# Mutational analysis of an antibody Fv against a VOC family protein

The target is a VOC family protein from an unclassified Salinibacterium, possibly a single domain of it.

Target sequence: MKTNPYLSFRDNAREALTYYQSVFGGTTEIHTFADFNASEDPDEQEWVMHGQLESPAGITLMMADTPKTQEYAPGGPMSISIAGFLSEKAAIENYWDKLCDGGRIDMPLERAEWGGIFGMVLDRYSVNWIVSISDDNETR

Starting Fv: VH: QVQLVQSGAEVKKPGSSVKVSCKASGYDFTSSQISWVRQAPGQGLEWIGGIFPGYDYANYNAKFQGRVTITVDKSTTTAYMELSSLRSEDTAVYFCARDPNYSAPDNTGVWGQGTTVTVSS VL: DIQMTQSPSSLSASVGDRVTITCKASQSVNFFLAWYQQKPGKAPKFLIYAADKLQSGVPDRFSGSGSGTDFTLTISSLQPEDFATYFCQQDRYYPWTFGQGTKLEIK

Computed backbone of the complex, before any changes:
């Protein structure tokens, strides 16, 4: 049993998925509204009904565009957290650099007063990321 | 109702400090950054700094040379801006503002009413 | 620091006119651009965030467009209450910076 982030977009989930593949690597899968005959609107035929990224590091992101018959309400209380240990620092810093490209760094990825390495970035698709790197002596 | 209410006008001598308060209500205080912005008479807007109340983390405009400290009290949902070593050119109206939260359903930005700070000998 | 340049500095227009105000950033701010309205003696009011997203309660005659360095605020049919000073602001790089303002006056 897993939980995965599921991102909602107006009409640009394909571009977002391509971007996240460039950040995390791995493989993507896209099913359009046309693929399942799920819309009669010609504007929606190539919109993403379900998109999915699976990265080599085990990161899963899912996303979709919102058909015009549905209210699109962007935003929410949620951020996506990437949490790892010092043994993963180089990989996490690489993700961080790419997430920051075209985004706004609200807290730089640096050692915090409470001891962990912590940063916060709002990316080019308005997704808020919280990135943390802990000493190897933490449990779970 | 999202609202920011600021403390009253201040008259200060050069070299002293001022601490302006900004009481927030009507939203989750930790959901948005609060910025401080000033406007000198007849002039444009100048960003002083901002704070993320949920993380107690502030970003500052380096122009103020470490003279400014921005803090929050989450128990009273109040932000504070303290400017020290005041000069006559610090005479301005000081605003707090709730910045739009790009990632939250309540993305309404709002400004406080302003606090006039006058620095004179 | 990123310089924000607005054009024009002032503008005269009549009720019902279509008005366009531009804002240019000295380097790319992507979509991190806001527009504000300020009337004399009042605090600024948010109009637009993220370049093209309308704040709640702002009439739909206001719209924003652009990305990168060049941005536009449009008022499609000017109303009497729209005579004010308008500011753009970038919110991508600290310190956040404002344009010098555009004063919109009744003709």
């Amino acid at each position: 049993m897993k939980t995965n982030p599921y991102l909602s977009f107006r009409d640009n989930a394909r571009e977002a998925l391509t971007y996240y593949q460039s950040v995390f690597g791995g493989t993507t899968e896209i099913h359009t509204f046309a693929d399942f005959n799920a819309s009669e609107d010609p504007d929606e035929q190539e919109w993403v009904m379900h998109g999915q990224l699976e990265s080599p590091a085990g990161i899963t992101l899912m996303m979709a565009d919102t058909p015009k018959t549905q209210e699109y309400a962007p935003g929410g209380p949620m951020s996506i957290s990437i949490a790892g240990f010092l043994s993963e620092k180089a990989a996490i810093e690489n993700y961080w650099d790419k997430l920051c490209d075209g985004g706004r760094i609200d807290m730089p990825l640096e050692r915090a007063e409470w001891g962990g390495i912590f940063g916060m970035v709002l990316d080019r698709y308005s997704v808020n990321w919280i990135v943390s790197i802990s000493d190897d002596n933490e449990t779970r | 109702q999202v609202q920011l209410v600021q403390s009253g006008a201040e008259v200060k001598k050069p070299g002293s400090s001022v601490k302006v308060s900004c009481k927030a209500s009507g939203y989750d205080f930790t959901s948005s950054q609060i910025s401080w912005v000033r406007q000198a008479p007849g002039q444009g807007l100048e960003w002083i700094g901002g704070i993320f109340p949920g993380y107690d983390y502030a970003n500052y405009n380096a122009k103020f040379q470490g003279r400014v400290t921005i803090t929050v009290d989450k128990s009273t949902t109040t932000a504070y801006m303290e400017l020290s070593s005041l000069r006559s050119e610090d005479t301005a109206v000081y605003f707090c503002a709730r910045d739009p939260n790009y990632s939250a359903p309540d993305n309404t930005g709002v400004w406080g009413q302003g606090t006039t700070v006058t620095v004179s000998s | 620091d990123i310089q924000m340049t607005q054009s024009p500095s002032s503008l005269s227009a009549s009720v019902g006119d279509r008005v366009t105000i531009t804002c240019k950033a000295s380097q790319s701010v992507n979509f991190f651009l806001a527009w504000y309205q300020q009337k004399p003696g009042k605090a600024p009011k948010f109009l637009i965030y993220a370049a093209d997203k309308l704040q709640s309660g702002v009439p739909d005659r206001f719209s924003g467009s652009g990305s990168g360095t060049d941005f536009t605020l449009t008022i499609s049919s000017l109303q009497p209450e729209d005579f004010a000073t308008y500011f753009c602001q970038q919110d991508r790089y600290y310190p956040w910076t404002f344009g010098q303002g555009t004063k919109l006056e009744i003709k």

The site comprises target strands bearing Arg104, Asp106, Met107, Phe118, Met120 and Leu122, together with loops around Gly76 and Gly102. Numbering is sequential along each chain and follows no antibody scheme. All structures and binding effects are computed predictions rather than measurements. Each variant is made from, and compared with, the best design so far, called the working design.

## Light-chain F32T + Y94R

Light-chain Phe32 rests against target Gly103, Arg104 and Leu122, while light-chain Tyr94 hydrogen-bonds to target Asp106. With F32T + Y94R, modelled binding drops sharply. No reliable pose emerges, but threonine offers less packing surface, and an arginine near target Arg104 may be repelled.

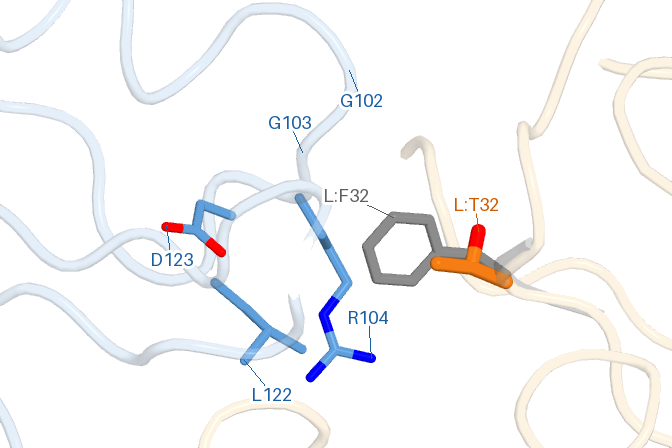
Light-chain F32T is overlaid on the earlier pose, with the old side chain gray, the new one orange and target residues, including Gly103, Arg104 and Leu122, blue. Throughout, dashed lines are the polar contacts of just the one model drawn; the discussion ignores those that don't recur across predictions.

## Heavy-chain S103A + light-chain R92Q

Heavy-chain Ser103 hydrogen-bonds to the target backbone at Gly76 and Ser126. Light-chain Arg92 touches target Gly102 and bonds to the backbone of target Gly103. The variant is predicted to bind better and becomes the working design.

Ala103 keeps only the backbone bond to target Gly76, while Gln92 both bonds to and lies against target Gly103. Light-chain Asn30, Asp91 and Tyr94 lose hydrogen bonds, so the contacts do not readily explain the gain. Removing positive charge near target Arg104 may help.

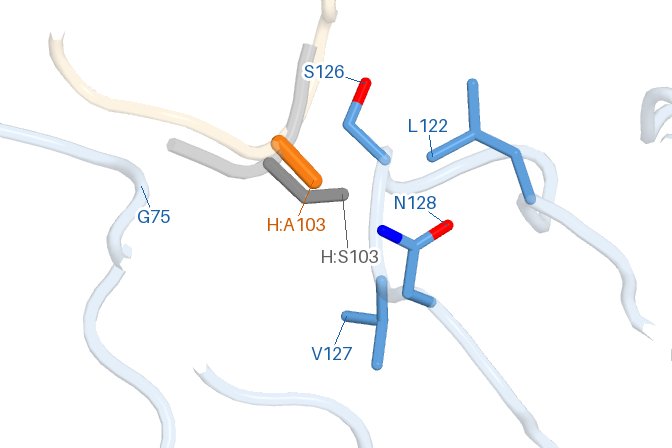
Heavy-chain S103A is shown with target Gly75, Leu122, Ser126 and Asn128.

## Heavy-chain F52Y + light-chain W96F

Heavy-chain Phe52 contacts target Asp106 and Met120, and light-chain Trp96 lies against target Arg104. Given F52Y + W96F, the variant is expected to fall far short of the working design in binding. It cannot be placed with confidence. The added hydroxyl might crowd the interface, although this pair alone cannot assign the loss.

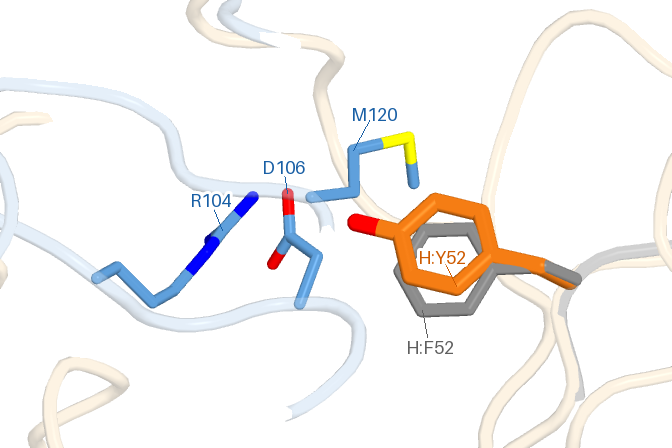
Heavy-chain F52Y is overlaid on the earlier pose beside target Arg104, Asp106 and Met120.

## Heavy-chain F52P + light-chain F31W

Proline replaces the heavy-chain ring that meets target Asp106 and Met120, and tryptophan replaces light-chain Phe31, which touches target Arg124 in the starting complex. The pair is expected to lower affinity greatly. The binding geometry is uncertain, but proline removes an aromatic surface and could distort CDR-H2.

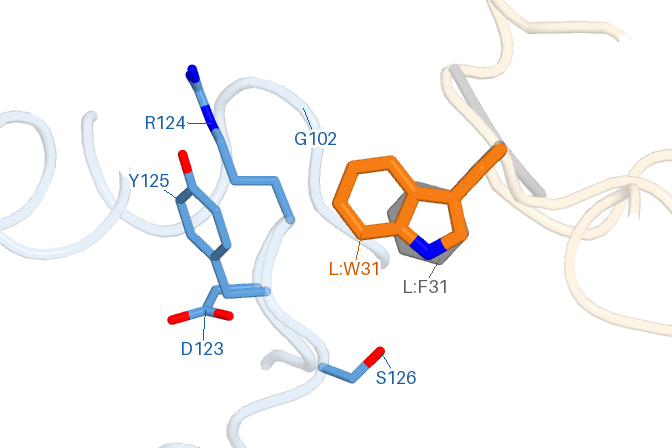
Light-chain F31W is overlaid on the earlier pose near target Asp123, Arg124 and Tyr125.

## Heavy-chain Y57L + light-chain Q92R

Heavy-chain Tyr57 now covers target Met107 and Pro108, and light-chain Gln92 engages target Gly103. If Y57L + Q92R is introduced, the Fv is predicted to be a much looser partner. No dependable pose results. Because Arg92 is compatible with a defined pose in the starting design, losing the tyrosine ring may contribute.

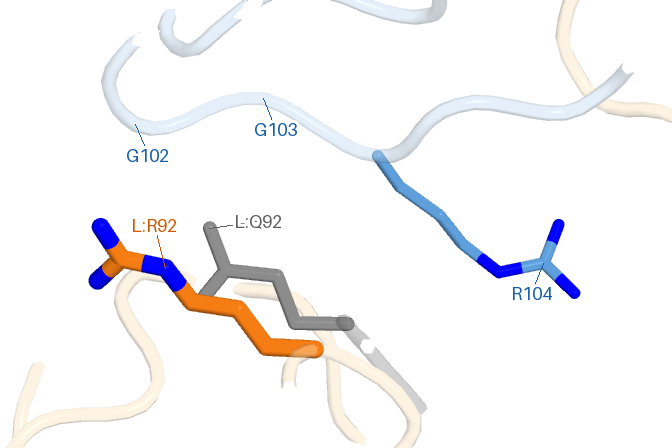
Light-chain Q92R is shown with target Gly102, Gly103 and Arg104.

## Heavy-chain A103S + light-chain N30L

Heavy-chain Ala103 shares a backbone hydrogen bond with target Gly76, and light-chain Asn30 touches target Gly102. With A103S + N30L, computed binding falls steeply, and the new contacts are unresolved. Serine is accommodated in the starting complex, which hints that leucine suits the exposed target backbone poorly, though neither mutation is isolated.

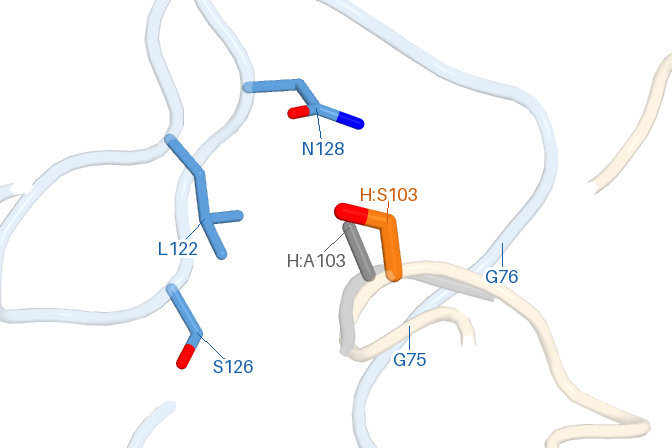
Heavy-chain A103S is overlaid on the earlier pose near target Gly75, Gly76 and Ser126.

## Heavy-chain G54Q + light-chain W96F

Heavy-chain Gly54, in CDR-H2, has no persistent target contact, whereas light-chain Trp96, in CDR-L3, meets target Arg104. The variant is predicted to bind better, and both mutations are carried forward.

Gln54 likewise finds no lasting partner, and Phe96 still meets target Arg104. Light-chain Asp91 regains its backbone bond to that arginine, while light-chain Tyr94 settles against it and bonds again to target Asp106. The heavy chain loses its Tyr57 contact with target Pro108 and its Ala103 bond to target Gly76. The smaller ring may let CDR-L3 fit more closely, although Gln54 could act indirectly. Tolerance of W96F here points to F52Y as the likelier liability in F52Y + W96F.

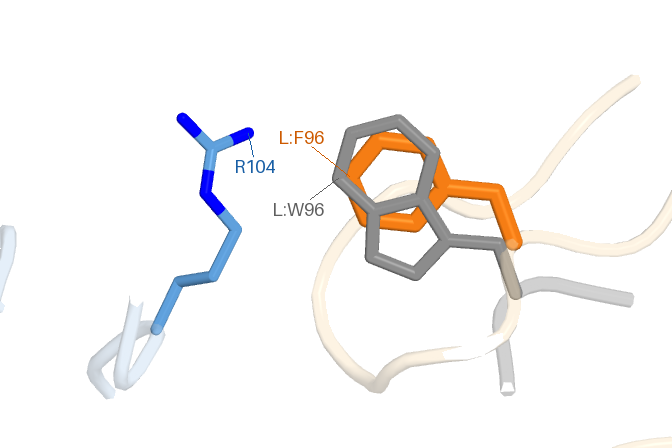
Light-chain W96F is shown beside target Arg104.

## Heavy-chain Y57V + light-chain Q92N

Both mutations shorten a contacting side chain: heavy-chain Tyr57 on target Met107, and light-chain Gln92 on target Gly103. Given these changes, binding is expected to fall well below that of the working design. No convincing pose is found, and either replacement may be too short to reach its partner.

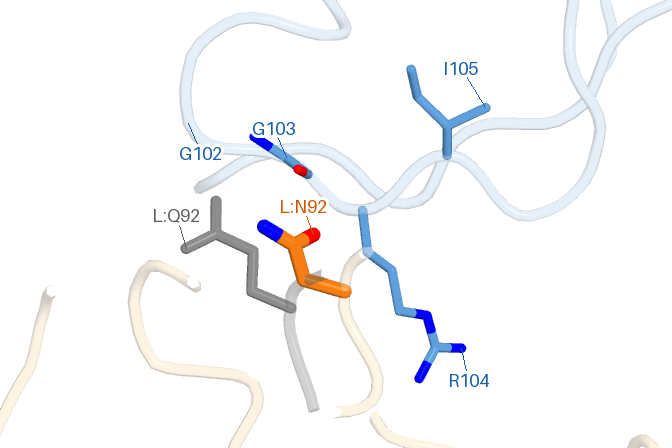
Light-chain Q92N is shown with target Gly102 through Ile105.

## Heavy-chain F52E + Y55W

Heavy-chain Phe52 meets target Asp106 and Met120, while heavy-chain Tyr55 covers target Met107, Phe118 and Met120. F52E + Y55W is expected to weaken affinity severely. The complex is poorly defined, but glutamate would bring negative charge near an aspartate and a nonpolar patch, and tryptophan may be too bulky.

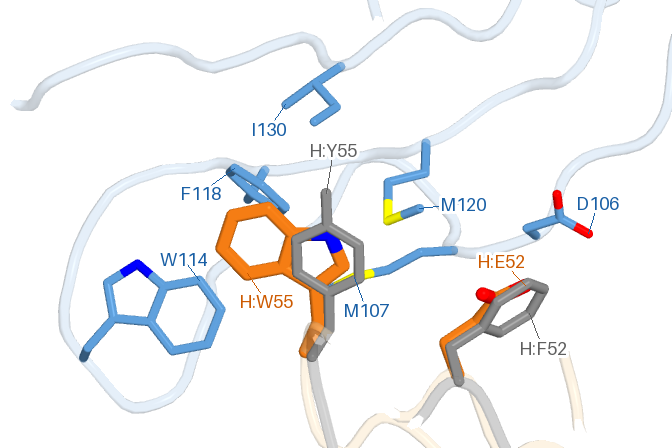
Heavy-chain F52E + Y55W is shown with target Asp106, Met107, Phe118 and Met120.

## Heavy-chain Y102F + light-chain K53N

Heavy-chain Tyr102, in CDR-H3, rests on target Leu122, and light-chain Lys53, in CDR-L2, makes no stable contact. If both are mutated, the Fv is predicted to be a tighter partner, and this variant becomes the working design.

Phe102 lies against target Asn128, and Asn53 reaches target Pro74, which heavy-chain Pro105 releases. Heavy-chain Asn101 takes over target Leu122, heavy-chain Asp99 forms a salt bridge with target Arg104, and light-chain Asn30 touches target Gly102. Removing the hydroxyl plausibly lets CDR-H3 repack, though the gain belongs to the pair.

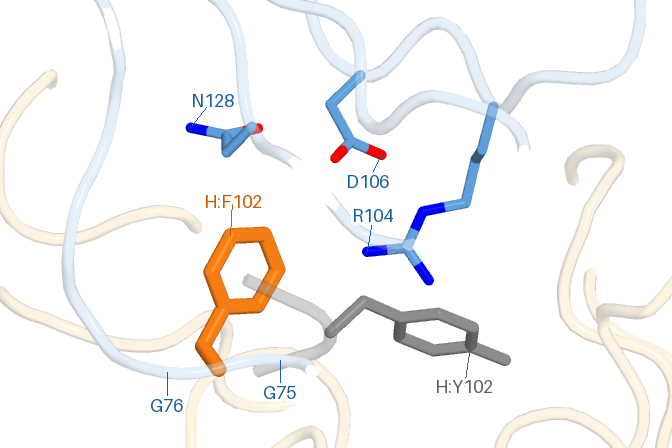
Heavy-chain Y102F is shown near target Arg104, Asp106 and Asn128, with the earlier binder overlaid on the new pose.

## Heavy-chain F102Y + light-chain Q92R

Heavy-chain Phe102, on target Asn128, and light-chain Gln92, on target Gly103, both revert to their starting residues. Modelled binding drops sharply.

Tyr102 returns to target Leu122, and Arg92 touches target Gly102 while bonding to Gly103. Light-chain Asn30 gains a bond to the target backbone, but the heavy chain loses the Asp99 salt bridge, the Asn101 contact and the Tyr55 contact with target Phe118. This reversal supports a link between Phe102 and the repacked CDR-H3.

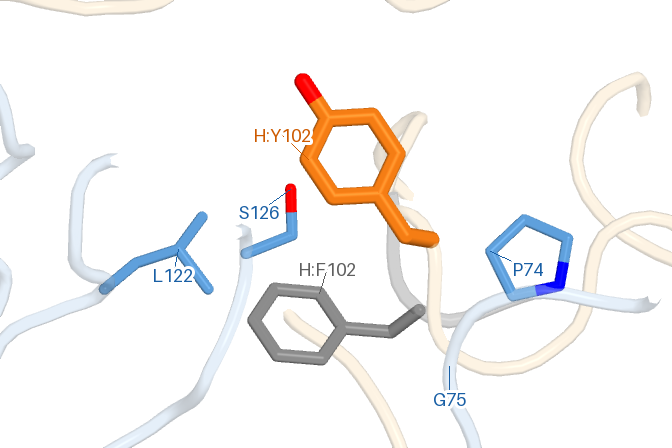
Heavy-chain F102Y is shown near target Pro74, Leu122 and Ser126, with the earlier binder overlaid on the new pose.

## Heavy-chain A103T + light-chain Q92R

Heavy-chain Ala103 now shares a backbone bond with target Gly75, and light-chain Gln92 engages target Gly103. The A103T + Q92R variant is predicted to bind much worse.

Thr103 only grazes target Gly75 and Gly76, perhaps because its branched side chain hinders a close approach. Arg92 again contacts target Gly102 and Gly103. Light-chain Asn30 trades packing for a hydrogen bond at target Gly102, and light-chain Tyr94 no longer rests on target Arg104. Either mutation could be responsible.

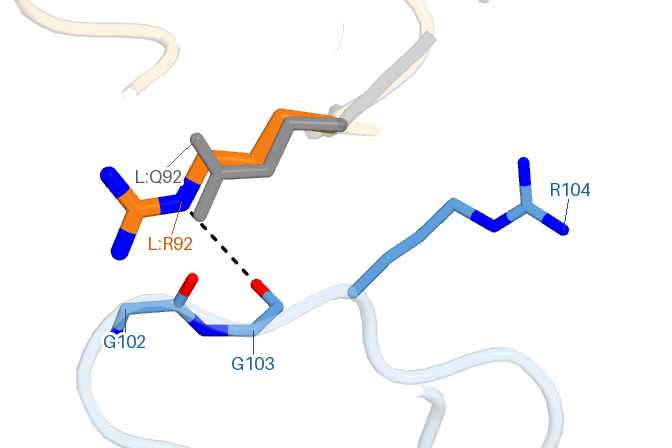
Light-chain Q92R is shown against target Gly102, Gly103 and Arg104.

## Heavy-chain Y57F + light-chain F32Y

Heavy-chain Tyr57, on target Met107, loses a hydroxyl, while light-chain Phe32, on target Gly103, Arg104 and Leu122, gains one. Given this exchange, the variant is expected to bind far less well than the working design. Without a trustworthy pose the cause stays open, though the space around light-chain Phe32 may not admit a polar group.

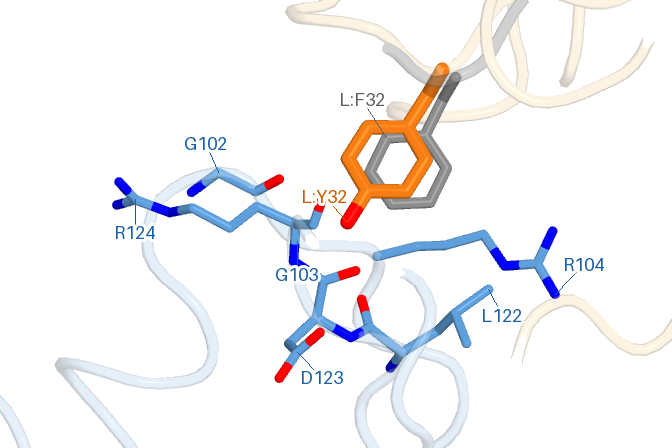
Light-chain F32Y is overlaid on the earlier pose beside target Gly103, Arg104 and Leu122.

## Heavy-chain A104L + light-chain N53V

Heavy-chain Ala104 forms a backbone bond with target Gly75, and light-chain Asn53 rests on target Pro74. A104L + N53V is expected to lower affinity greatly. Leu104 contacts target Pro77 in place of that bond, Val53 merely brushes target Pro74, and heavy-chain Asn101 leaves target Leu122. Added hydrophobic surface apparently cannot replace a close fit to this loop.

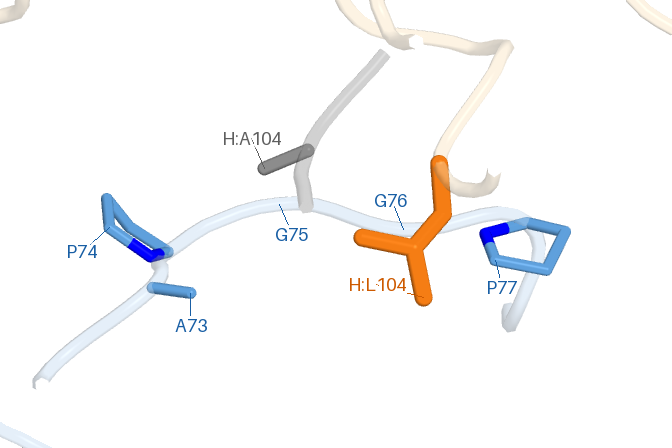
Heavy-chain A104L is shown with target Ala73 through Pro77.

## Heavy-chain F102L + light-chain N53D

Heavy-chain Phe102 contacts target Asn128, and light-chain Asn53 contacts target Pro74. If F102L + N53D is introduced, the Fv is predicted to be a looser partner. Leu102 scarcely reaches target Leu122 and Asp53 disengages, although heavy-chain Ala103 gains a backbone bond to target Gly76. Leucine may fill the ring's space poorly, and a carboxylate may prefer solvent to proline.

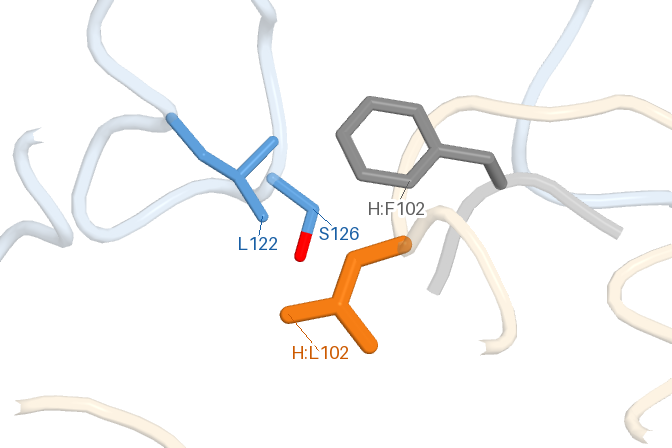
Heavy-chain F102L is shown near target Leu122 and Ser126, with the earlier binder overlaid on the new pose.

## Heavy-chain D99N + F102L

Heavy-chain Asp99 pairs with target Arg104, and heavy-chain Phe102 lies on target Asn128. With D99N + F102L, computed binding falls steeply. Neither new residue holds a target contact, heavy-chain Asn101 leaves target Leu122, and target Pro74 loses its hydrogen bond from light-chain Tyr49 and its contact with light-chain Asn53. The loss exceeds that of F102L + N53D, suggesting that the charge on Asp99 matters.

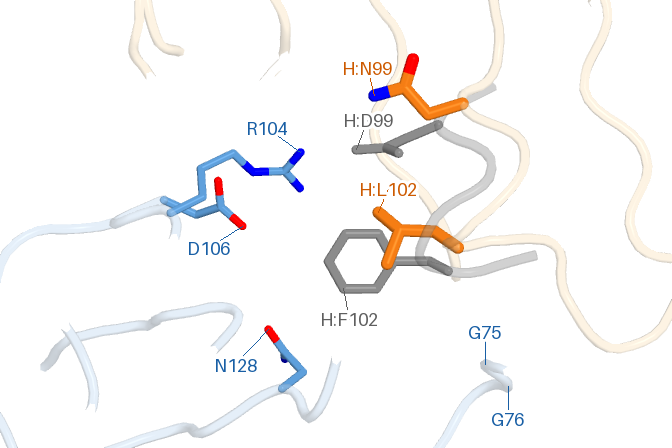
Heavy-chain D99N + F102L is shown with target Arg104, Asp106 and Asn128.

## Heavy-chain G54Q + Y102F + S103A with light-chain K53N + R92Q + W96F

The best design overall is the variant obtained with Y102F + K53N, which also carries S103A + R92Q and G54Q + W96F. It is predicted to bind far better than the starting Fv, and its interface is modelled with confidence.

Final Fv: VH: QVQLVQSGAEVKKPGSSVKVSCKASGYDFTSSQISWVRQAPGQGLEWIGGIFPQYDYANYNAKFQGRVTITVDKSTTTAYMELSSLRSEDTAVYFCARDPNFAAPDNTGVWGQGTTVTVSS VL: DIQMTQSPSSLSASVGDRVTITCKASQSVNFFLAWYQQKPGKAPKFLIYAADNLQSGVPDRFSGSGSGTDFTLTISSLQPEDFATYFCQQDQYYPFTFGQGTKLEIK

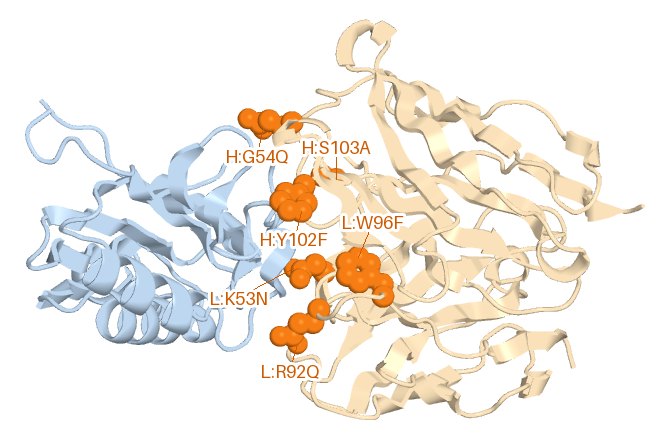
The whole final complex shows the target in pale blue, the binder in pale orange and the side chains that differ from the start as orange spheres.

Because mutations come in pairs, preferences at single positions remain inferences. The predictions favor surrounding target Arg104 with carboxylates, from heavy-chain Asp99 and light-chain Asp91, and with rings, from light-chain Phe32, Tyr94 and Phe96. Light-chain Tyr94 and heavy-chain Asn59 supply hydrogen bonds to target Asp106, while aromatic heavy-chain Phe52, Tyr55 and Tyr57 cover the target's methionine-rich patch.

In CDR-H3, the predictions favor phenylalanine at heavy-chain position 102 and alanines at 103 and 104, whose backbones bond to target Gly75. Neutral amides at light-chain positions 30, 53 and 92 appear to suit the target loops, with glutamine preferred at 92. The predictions disfavor arginine at light-chain 92 or 94, added hydroxyls on light-chain Phe32 or heavy-chain Phe52 and Phe102, nonaromatic replacements for the contacting rings, larger residues at heavy-chain 103 and 104, and loss of the charge on heavy-chain Asp99.